# Side-chain replacements in a minibinder against a DUF413 domain-containing protein

Target sequence: MSEQDFVTGRTYFDNKFFPRGFRRSGEFTRKEAEILEKCGVALKALMTGEKQPETEAEKKFMAVVSGEVEAETPVERAWIKYMKYISQPRLAYVTAMSRPVDTDELVDYTDFDMD

Starting binder, 94 residues: SFRRYFERRERIVRRRIEELSPEEREEKENIAYAKREDFYELMERLEEAEDPEDRREIREELRELLEDFNGVLESVERAVRRYRLERRLRRLLQ

Folding the sequences together gives this model.
């Protein structure tokens, strides 16, 4: 299943669970984040019923999200991983409010003599 | 340097990951490993690049990756706090 089957030209965002985007959340690899950004509009439209599946890839995706077929492609796996994250219990809300302060403050790396 | 900065952060991340449940530990290790591989690939490209504009672009990518890796640290720290809270609650109910 190709990423091209689900690309819409519109970037997908989830400001509720990922206000800084998918890549910087620390929950996704760079490839997973790219898939969600490029494909998420189409995948969400299919999942919510806004768009009916027309291609074999889209029909396969519907079977995966319904639990009838195991996720196999990078697109399917990334979306399932995303779904799992946003469905987890709200204990994550408490941890998000208790942001750690003990990490070293970042020094502006552009000011270092790197070379 | 980029390398020294990254390796210090990676060391912290690895130490925090050890505090997680076995299931969550594997997940965080996979993400951290993928970004570590991205980092060293970029460092290799920087070391080989001669054109000043290419080097500037690679440095920008490295800075973005370091920000992404700080996201990993934040993610792991959230997971550790959640795990500790769950353990404390479990002990109180005993």
């Amino acid at each position: 299943m190709s990423e091209q089957d689900f690309v819409t030209g519109r970037t997908y965002f989830d400001n509720k669970f990922f206000p800084r985007g998918f890549r910087r959340s620390g929950e996704f690899t760079r490839k997973e984040a790219e898939i969600l950004e490029k494909c998420g509009v189409a995948l969400k439209a299919l999942m919510t019923g806004e768009k009916q599946p027309e291609t074999e890839a889209e029909k396969k995706f519907m079977a995966v999200v319904s639990g009838e077929v195991e996720a196999e492609t990078p697109v399917e796996r990334a979306w399932i991983k995303y779904m799992k994250y946003i469905s987890q219990p709200r204990l994550a809300y408490v941890t998000a409010m208790s942001r750690p302060v003990d990490t070293d403050e970042l020094v502006d790396y552009t000011d270092f003599d790197m070379d | 340097s980029f390398r020294r900065y990254f390796e210090r952060r990676e060391r912290i991340v690895r130490r925090r990951i050890e505090e997680l449940s076995p299931e969550e530990r594997e997940e965080k290790e996979n993400i951290a490993y993928a970004k570590r591989e991205d980092f060293y690939e970029l460092m290799e490209r920087l070391e080989e690049a001669e054109d000043p504009e290419d080097r500037r672009e690679i440095r920008e990518e490295l800075r973005e990756l370091l920000e992404d890796f700080n996201g990993v640290l934040e993610s792991v720290e959230r997971a550790v706090r959640r795990y500790r809270l769950e353990r404390r609650l479990r002990r109180l109910l005993q």

In the starting model, binder helices 2 and 3 lay against an arginine-rich stretch of the target running from R20 to R30, most of it loop. Binder helix 1 reached the target's acidic C-terminal region. All structures were computed, as was every verdict on whether binding rose, fell or held, and nothing was measured. Each round modified the incumbent, meaning the best design up to that point.

## Round 1. Positions 31 and 75

The binder received I to L at position 31 and S to R at position 75. In helix 2, I31 had rested on target E27. In helix 3, S75 had touched target G26 and hydrogen-bonded to target E27.

The variant was far inferior by the score and was dropped. No reliable binding pose emerged. A long, positive arginine may fit poorly so close to a basic loop, although the two replacements were not separated.

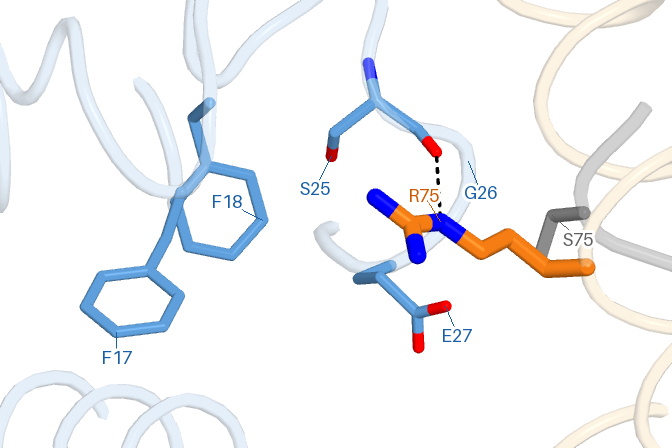
Binder S to R at position 75 near target S25, G26 and E27, with the old side chain gray, the new one orange and target residues blue. These views use one predicted model apiece and draw its polar contacts as dashes; only those that persist from model to model count as bonds in the text.

## Round 2. Positions 34 and 78

The replacements were A to S at position 34 and R to E at position 78. Binder A34 had lain against target T29. Binder R78 had formed a salt bridge with target E27 and a hydrogen bond to the target S25 backbone, but sat near the like-charged target R20.

The score rated the pair superior, and it became the incumbent. S34 kept the T29 contact, while E78 paired with target R90 and touched target T95. Relief of charge repulsion may have helped, but neither replacement was tested alone.

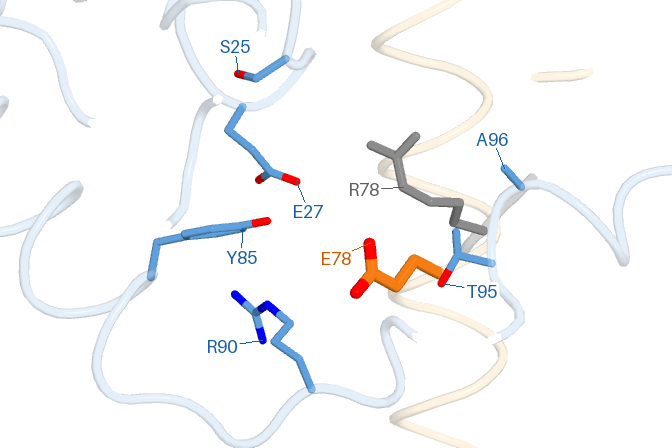
Binder R to E at position 78, with target S25, E27, R90 and T95.

## Round 3. Position 67

Binder E67, which had leaned on target R24, underwent E to R at position 67.

The score was essentially unchanged, so the incumbent stayed. R67 touched target R24 and V107, and binder N70 reached target T103, but binder D68 lost its salt bridge to R24. The added packing may have offset the poorer charge match.

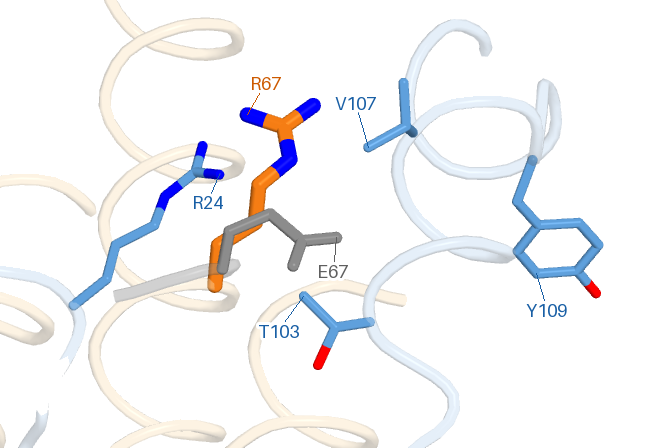
Binder E to R at position 67, with target R24, T103 and V107.

## Round 4. Positions 31 and 75

This round combined I to L at position 31 with S to N at position 75. Binder I31 and S75 had each contacted target G26 and E27.

The variant was level with the incumbent and was not adopted. In a shifted pose, L31 lay along target E27, F28 and T29. N75 hydrogen-bonded to target E27 and the backbone of S25 and G26, while binder D68 lost target R23. Leucine's acceptance here pointed to R75 as the likelier problem in round 1.

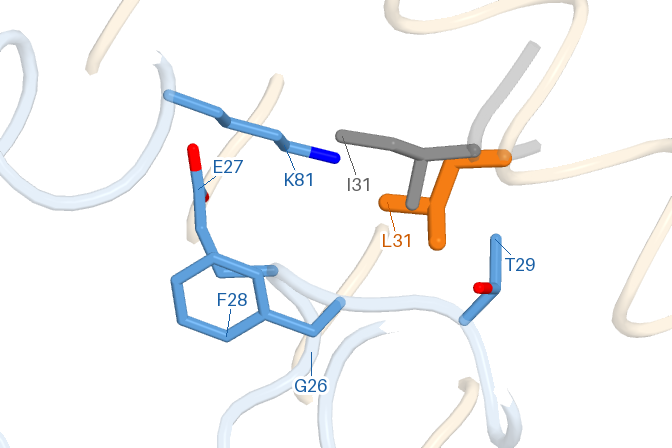
Binder I to L at position 31, with target G26, E27, F28 and T29.

## Round 5. Positions 28 and 47

Helix 2 took K to M at position 28 and E to D at position 47. Binder K28 had formed a salt bridge with target E27, whereas binder E47 had no consistent partner.

By the score the result was far inferior, and it was discarded. The complex could not be modelled with confidence. Methionine cannot replace lysine's charge pairing, which was the likelier cause, though aspartate may also have weakened the helix.

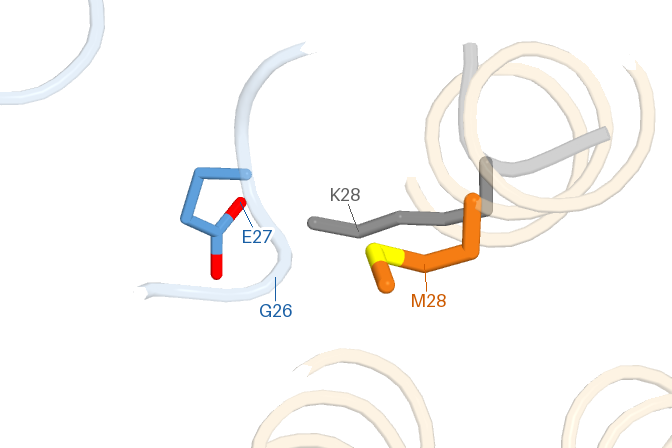
Binder K to M at position 28, with target G26 and E27.

## Round 6. Position 34

The sole replacement was S to G at position 34, where the binder's serine had packed against target T29.

This design proved far inferior by the score and was rejected. G34 held no steady contact, the pose moved, and binder K35 lost its hydrogen bond to the target F28 backbone. Glycine lacks the beta carbon shared by alanine and serine and also loosens helices, so both packing and rigidity probably suffered.

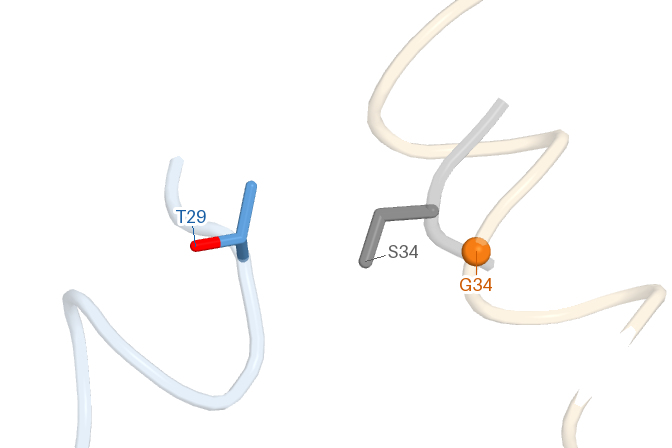
Binder S to G at position 34, with target T29.

## Round 7. Positions 35 and 63

The binder received K to A at position 35 and R to K at position 63. K35 had hydrogen-bonded to the target F28 backbone, and R63 had only grazed target Y109.

The score placed the variant as inferior, leaving the incumbent in place. The pose shifted, and neither new residue engaged the target steadily. Alanine's short reach seemed a likelier explanation than the conservative exchange at the marginal position 63.

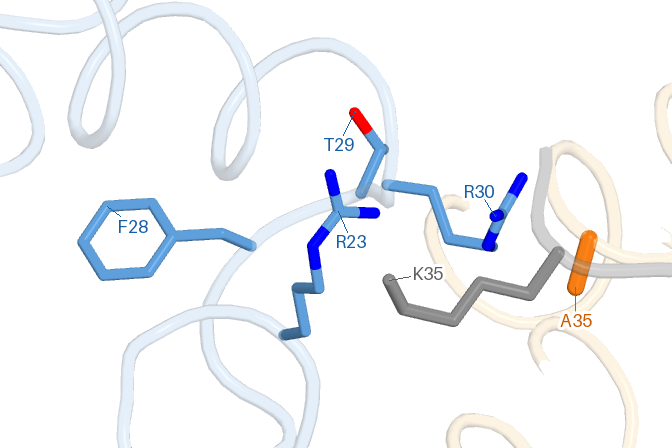
Binder K to A at position 35, with target F28, T29 and R30.

## Round 8. Positions 2 and 64

Here F to M at position 2 accompanied E to R at position 64. Binder F2 had rested on target F112, and binder E64 had paired with target R24.

The score scarcely moved, and neither replacement was kept. M2 packed against target M114 and made a backbone-to-backbone hydrogen bond with target D113. R64 sat near the like-charged target R23, and binder D68 lost its bridge to R24. Binder E67 took up that pairing, perhaps compensating.

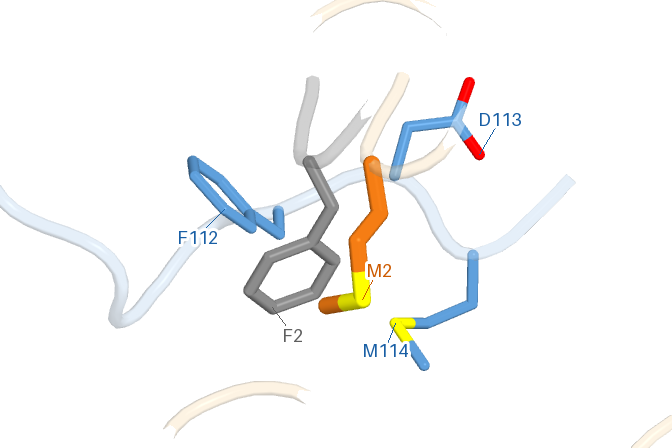
Binder F to M at position 2, with target F112, D113 and M114.

## Round 9. Positions 63 and 74

Helix 3 took R to Q at position 63 and E to Q at position 74. Binder R63 had brushed target Y109, while binder E74 had formed a salt bridge with target R20.

The two designs were comparable by the score, so the incumbent stood. The pose shifted and Q63 had no stable partner. Q74 hydrogen-bonded to R20, suggesting that a neutral amide could stand in for the acid.

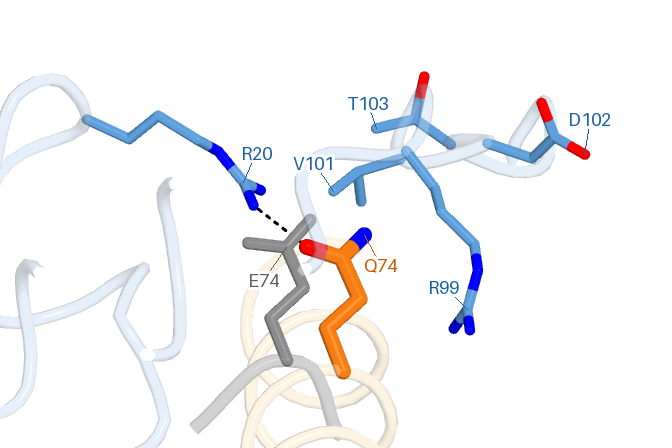
Binder E to Q at position 74, with target R20, V101 and D102.

## Round 10. Positions 5 and 75

The replacements were Y to E at position 5 and S to A at position 75. Binder Y5 had packed against target Y109. Binder S75 had touched target G26 and hydrogen-bonded to target E27.

No clear difference appeared in the score, and the variant was set aside. E5 contacted target F112, while A75 kept the G26 contact without the hydrogen bond. Fit against the loop apparently mattered more at position 75 than the hydroxyl did.

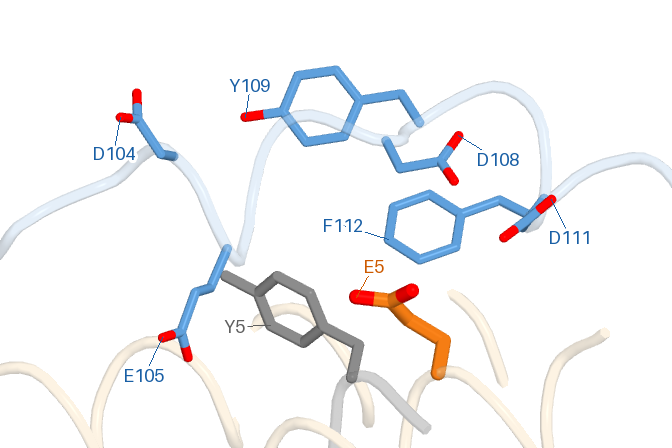
Binder Y to E at position 5, with target Y109 and F112.

## Round 11. Positions 1 and 2

The binder's N terminus received S to I at position 1 and F to W at position 2. S1 had made slight contact with target F112, and F2 had packed against it.

The pair was far inferior by the score and was not retained. I1 had no lasting contact, W2 still met F112, and binder E67 left target R24 as the pose moved. The added bulk may have displaced the binder, but these contacts did not explain so large a loss.

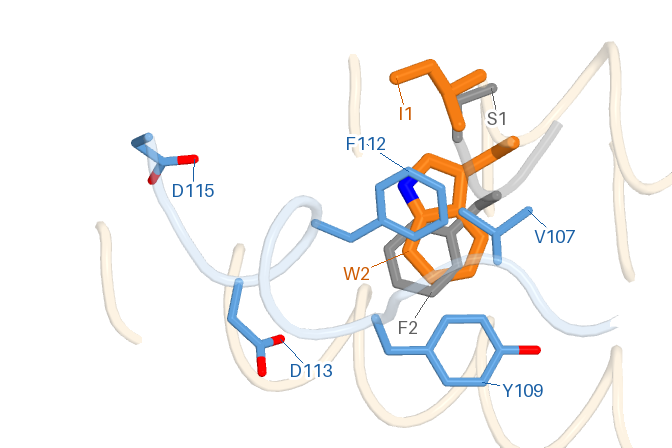
Binder F to W at position 2 and S to I at position 1, with target Y109, F112 and D113.

## Round 12. Positions 30 and 35

Helix 2 took N to Y at position 30 and K to W at position 35. Binder N30 had lacked a steady partner, and binder K35 had hydrogen-bonded to the target F28 backbone.

This variant was superior by the score and replaced the incumbent. Y30 packed against target T29, and W35 against target R30. As the pose shifted, binder I31 reached target F28 and binder E27 paired with target K81. Aromatic rings offer broad surfaces for threonine and arginine side chains, which plausibly explained the gain, though their separate contributions remained unknown.

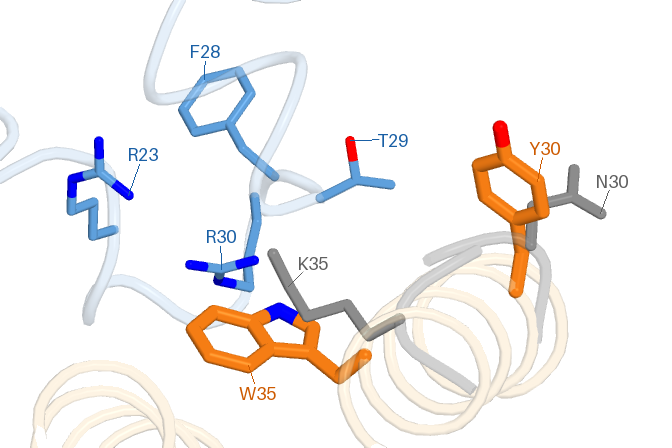
Binder K to W at position 35 and N to Y at position 30, with target F28, T29 and R30.

## Round 13. Positions 46 and 75

This round paired L to I at position 46 with S to R at position 75. Binder L46 had no regular target contact. Binder S75 now hydrogen-bonded to target R20 and to the backbone of target R24 and S25.

The score judged the design far inferior, and it was dropped. I46 touched target M114. R75 still touched S25 but lost those hydrogen bonds and sat near R20. Together with round 1, this suggested that arginine was too large or too positive here, although it was never tested alone.

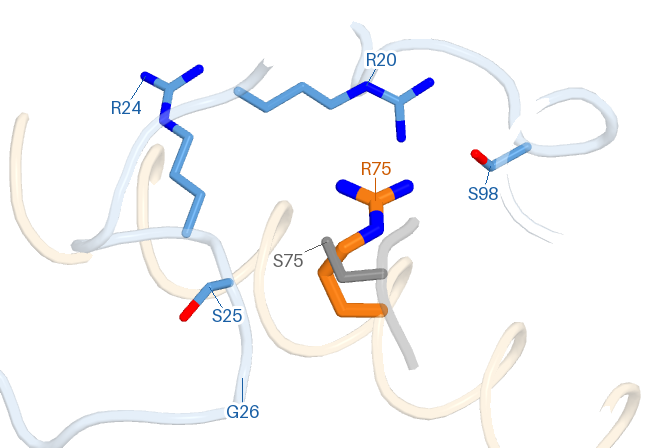
Binder S to R at position 75, with target R20, R24 and S25.

## Round 14. Positions 9 and 67

The binder received R to M at position 9 and E to K at position 67. R9 had only skimmed target D104, as had E67 target R24.

The outcome was inferior by the score, so the incumbent remained. The pose shifted, M9 found no steady partner, and K67 lay against the like-charged R24. Repulsion may have contributed, but arginine had been tolerated at position 67 in round 3, so charge alone was an incomplete explanation.

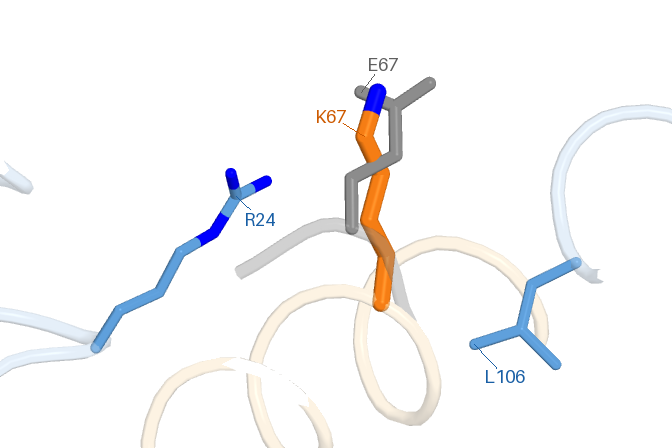
Binder E to K at position 67, with target R24 and L106.

## Round 15. Position 78

A single replacement, E to R at position 78, restored the starting residue. Binder E78 had by now been pairing with target R20.

The reversion was superior by the score and was carried forward. In the adjusted pose, R78 bridged to target E27, and binder S75 hydrogen-bonded to E27 and the target G26 backbone. The preferred charge may have depended on the pose adopted after round 12. Alternatively, the gain in round 2 may have come from binder S34.

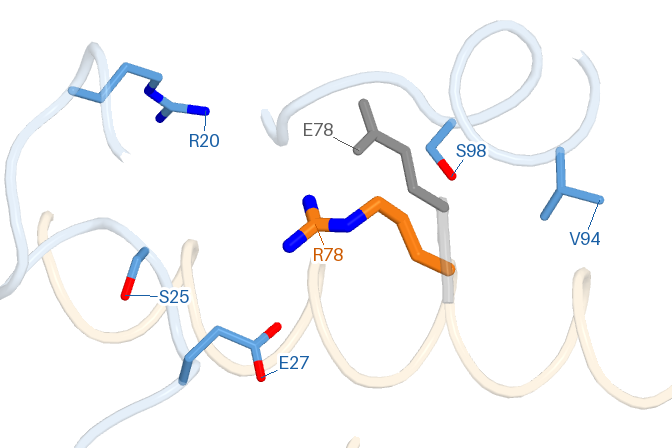
Binder E to R at position 78, with target R20, S25 and E27.

## Round 16. Positions 31 and 89

The replacements were I to K at position 31 and L to F at position 89. Binder I31 had packed against target E27 and F28, while binder L89 had no stable contact.

The variant came out inferior by the score and was discarded. F89 also lacked a partner. K31 lay along target G26 to T29 and hydrogen-bonded to the G26 backbone, but the pose shifted and binder K28 lost its bridge to target E27. A second lysine may have disturbed that pairing where isoleucine did not.

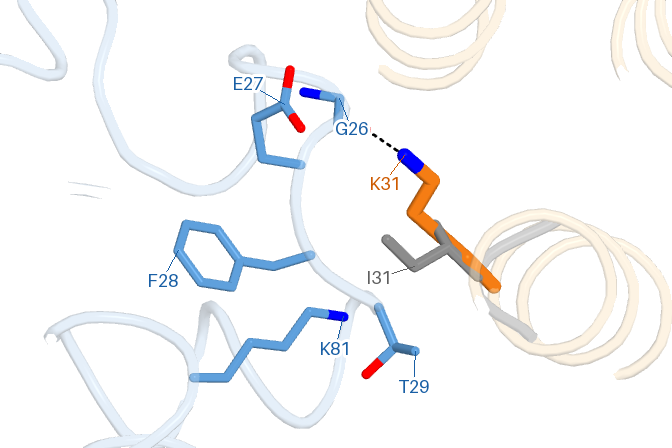
Binder I to K at position 31, with target G26, E27, F28 and T29.

## Round 17. Position 77

Binder E77, which had no consistent target contact, underwent E to L at position 77.

The score showed no real change, and the incumbent was kept. L77 packed against target V101 in a shifted pose, but binder R78 lost its salt bridge to target E27. The hydrophobic gain and the ionic loss may have cancelled.

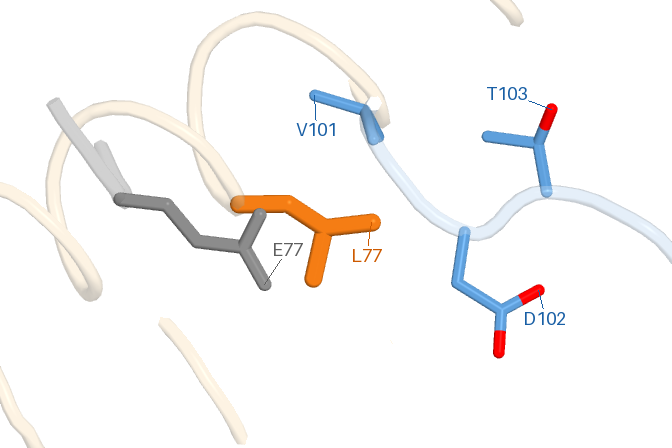
Binder E to L at position 77, with target V101, D102 and T103.

## The resulting design

The best design came from round 15: SFRRYFERRERIVRRRIEELSPEEREEKEYIAYSWREDFYELMERLEEAEDPEDRREIREELRELLEDFNGVLESVERAVRRYRLERRLRRLLQ

It differed from the start by N to Y at position 30, A to S at position 34 and K to W at position 35. By the score it was far superior to the starting binder, and its interface was predicted with confidence. In this model, binder W35 both packed against target R30 and hydrogen-bonded to the target F28 backbone.

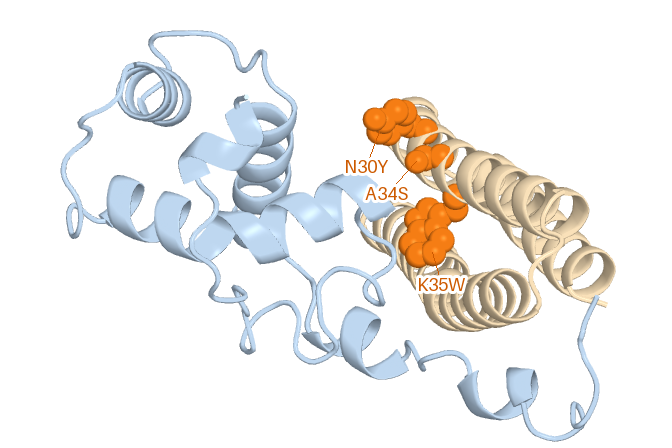
The whole final complex, with the target pale blue, the binder pale orange and side chains that differ from the start as orange spheres.

## What the predictions favor

The predictions favored close packing by binder helix 2 along target E27 to R30. This meant aromatic residues at positions 30 and 35, an aliphatic residue at 31, and a small side chain other than glycine at 34. Binder K28 and R78 supplied positive charge for target E27, while binder E27 paired with target K81.

Acidic binder residues faced the target's arginines, with D38 at R30, E67 at R24, D68 at R23 and R24, and E74 at R20. Positions 67 and 74 tolerated some substitution, and positions 38 and 68 were not tested. Position 75 suited a compact residue such as serine, asparagine or alanine, and position 2 accepted phenylalanine or methionine against the target's tail.

The clearest thing to avoid was glycine at binder position 34, followed by arginine at 75. Paired replacements also cautioned against removing the charge at 28, shortening 35 to alanine, placing lysine at 31 or 67, and adding bulk at positions 1 and 2.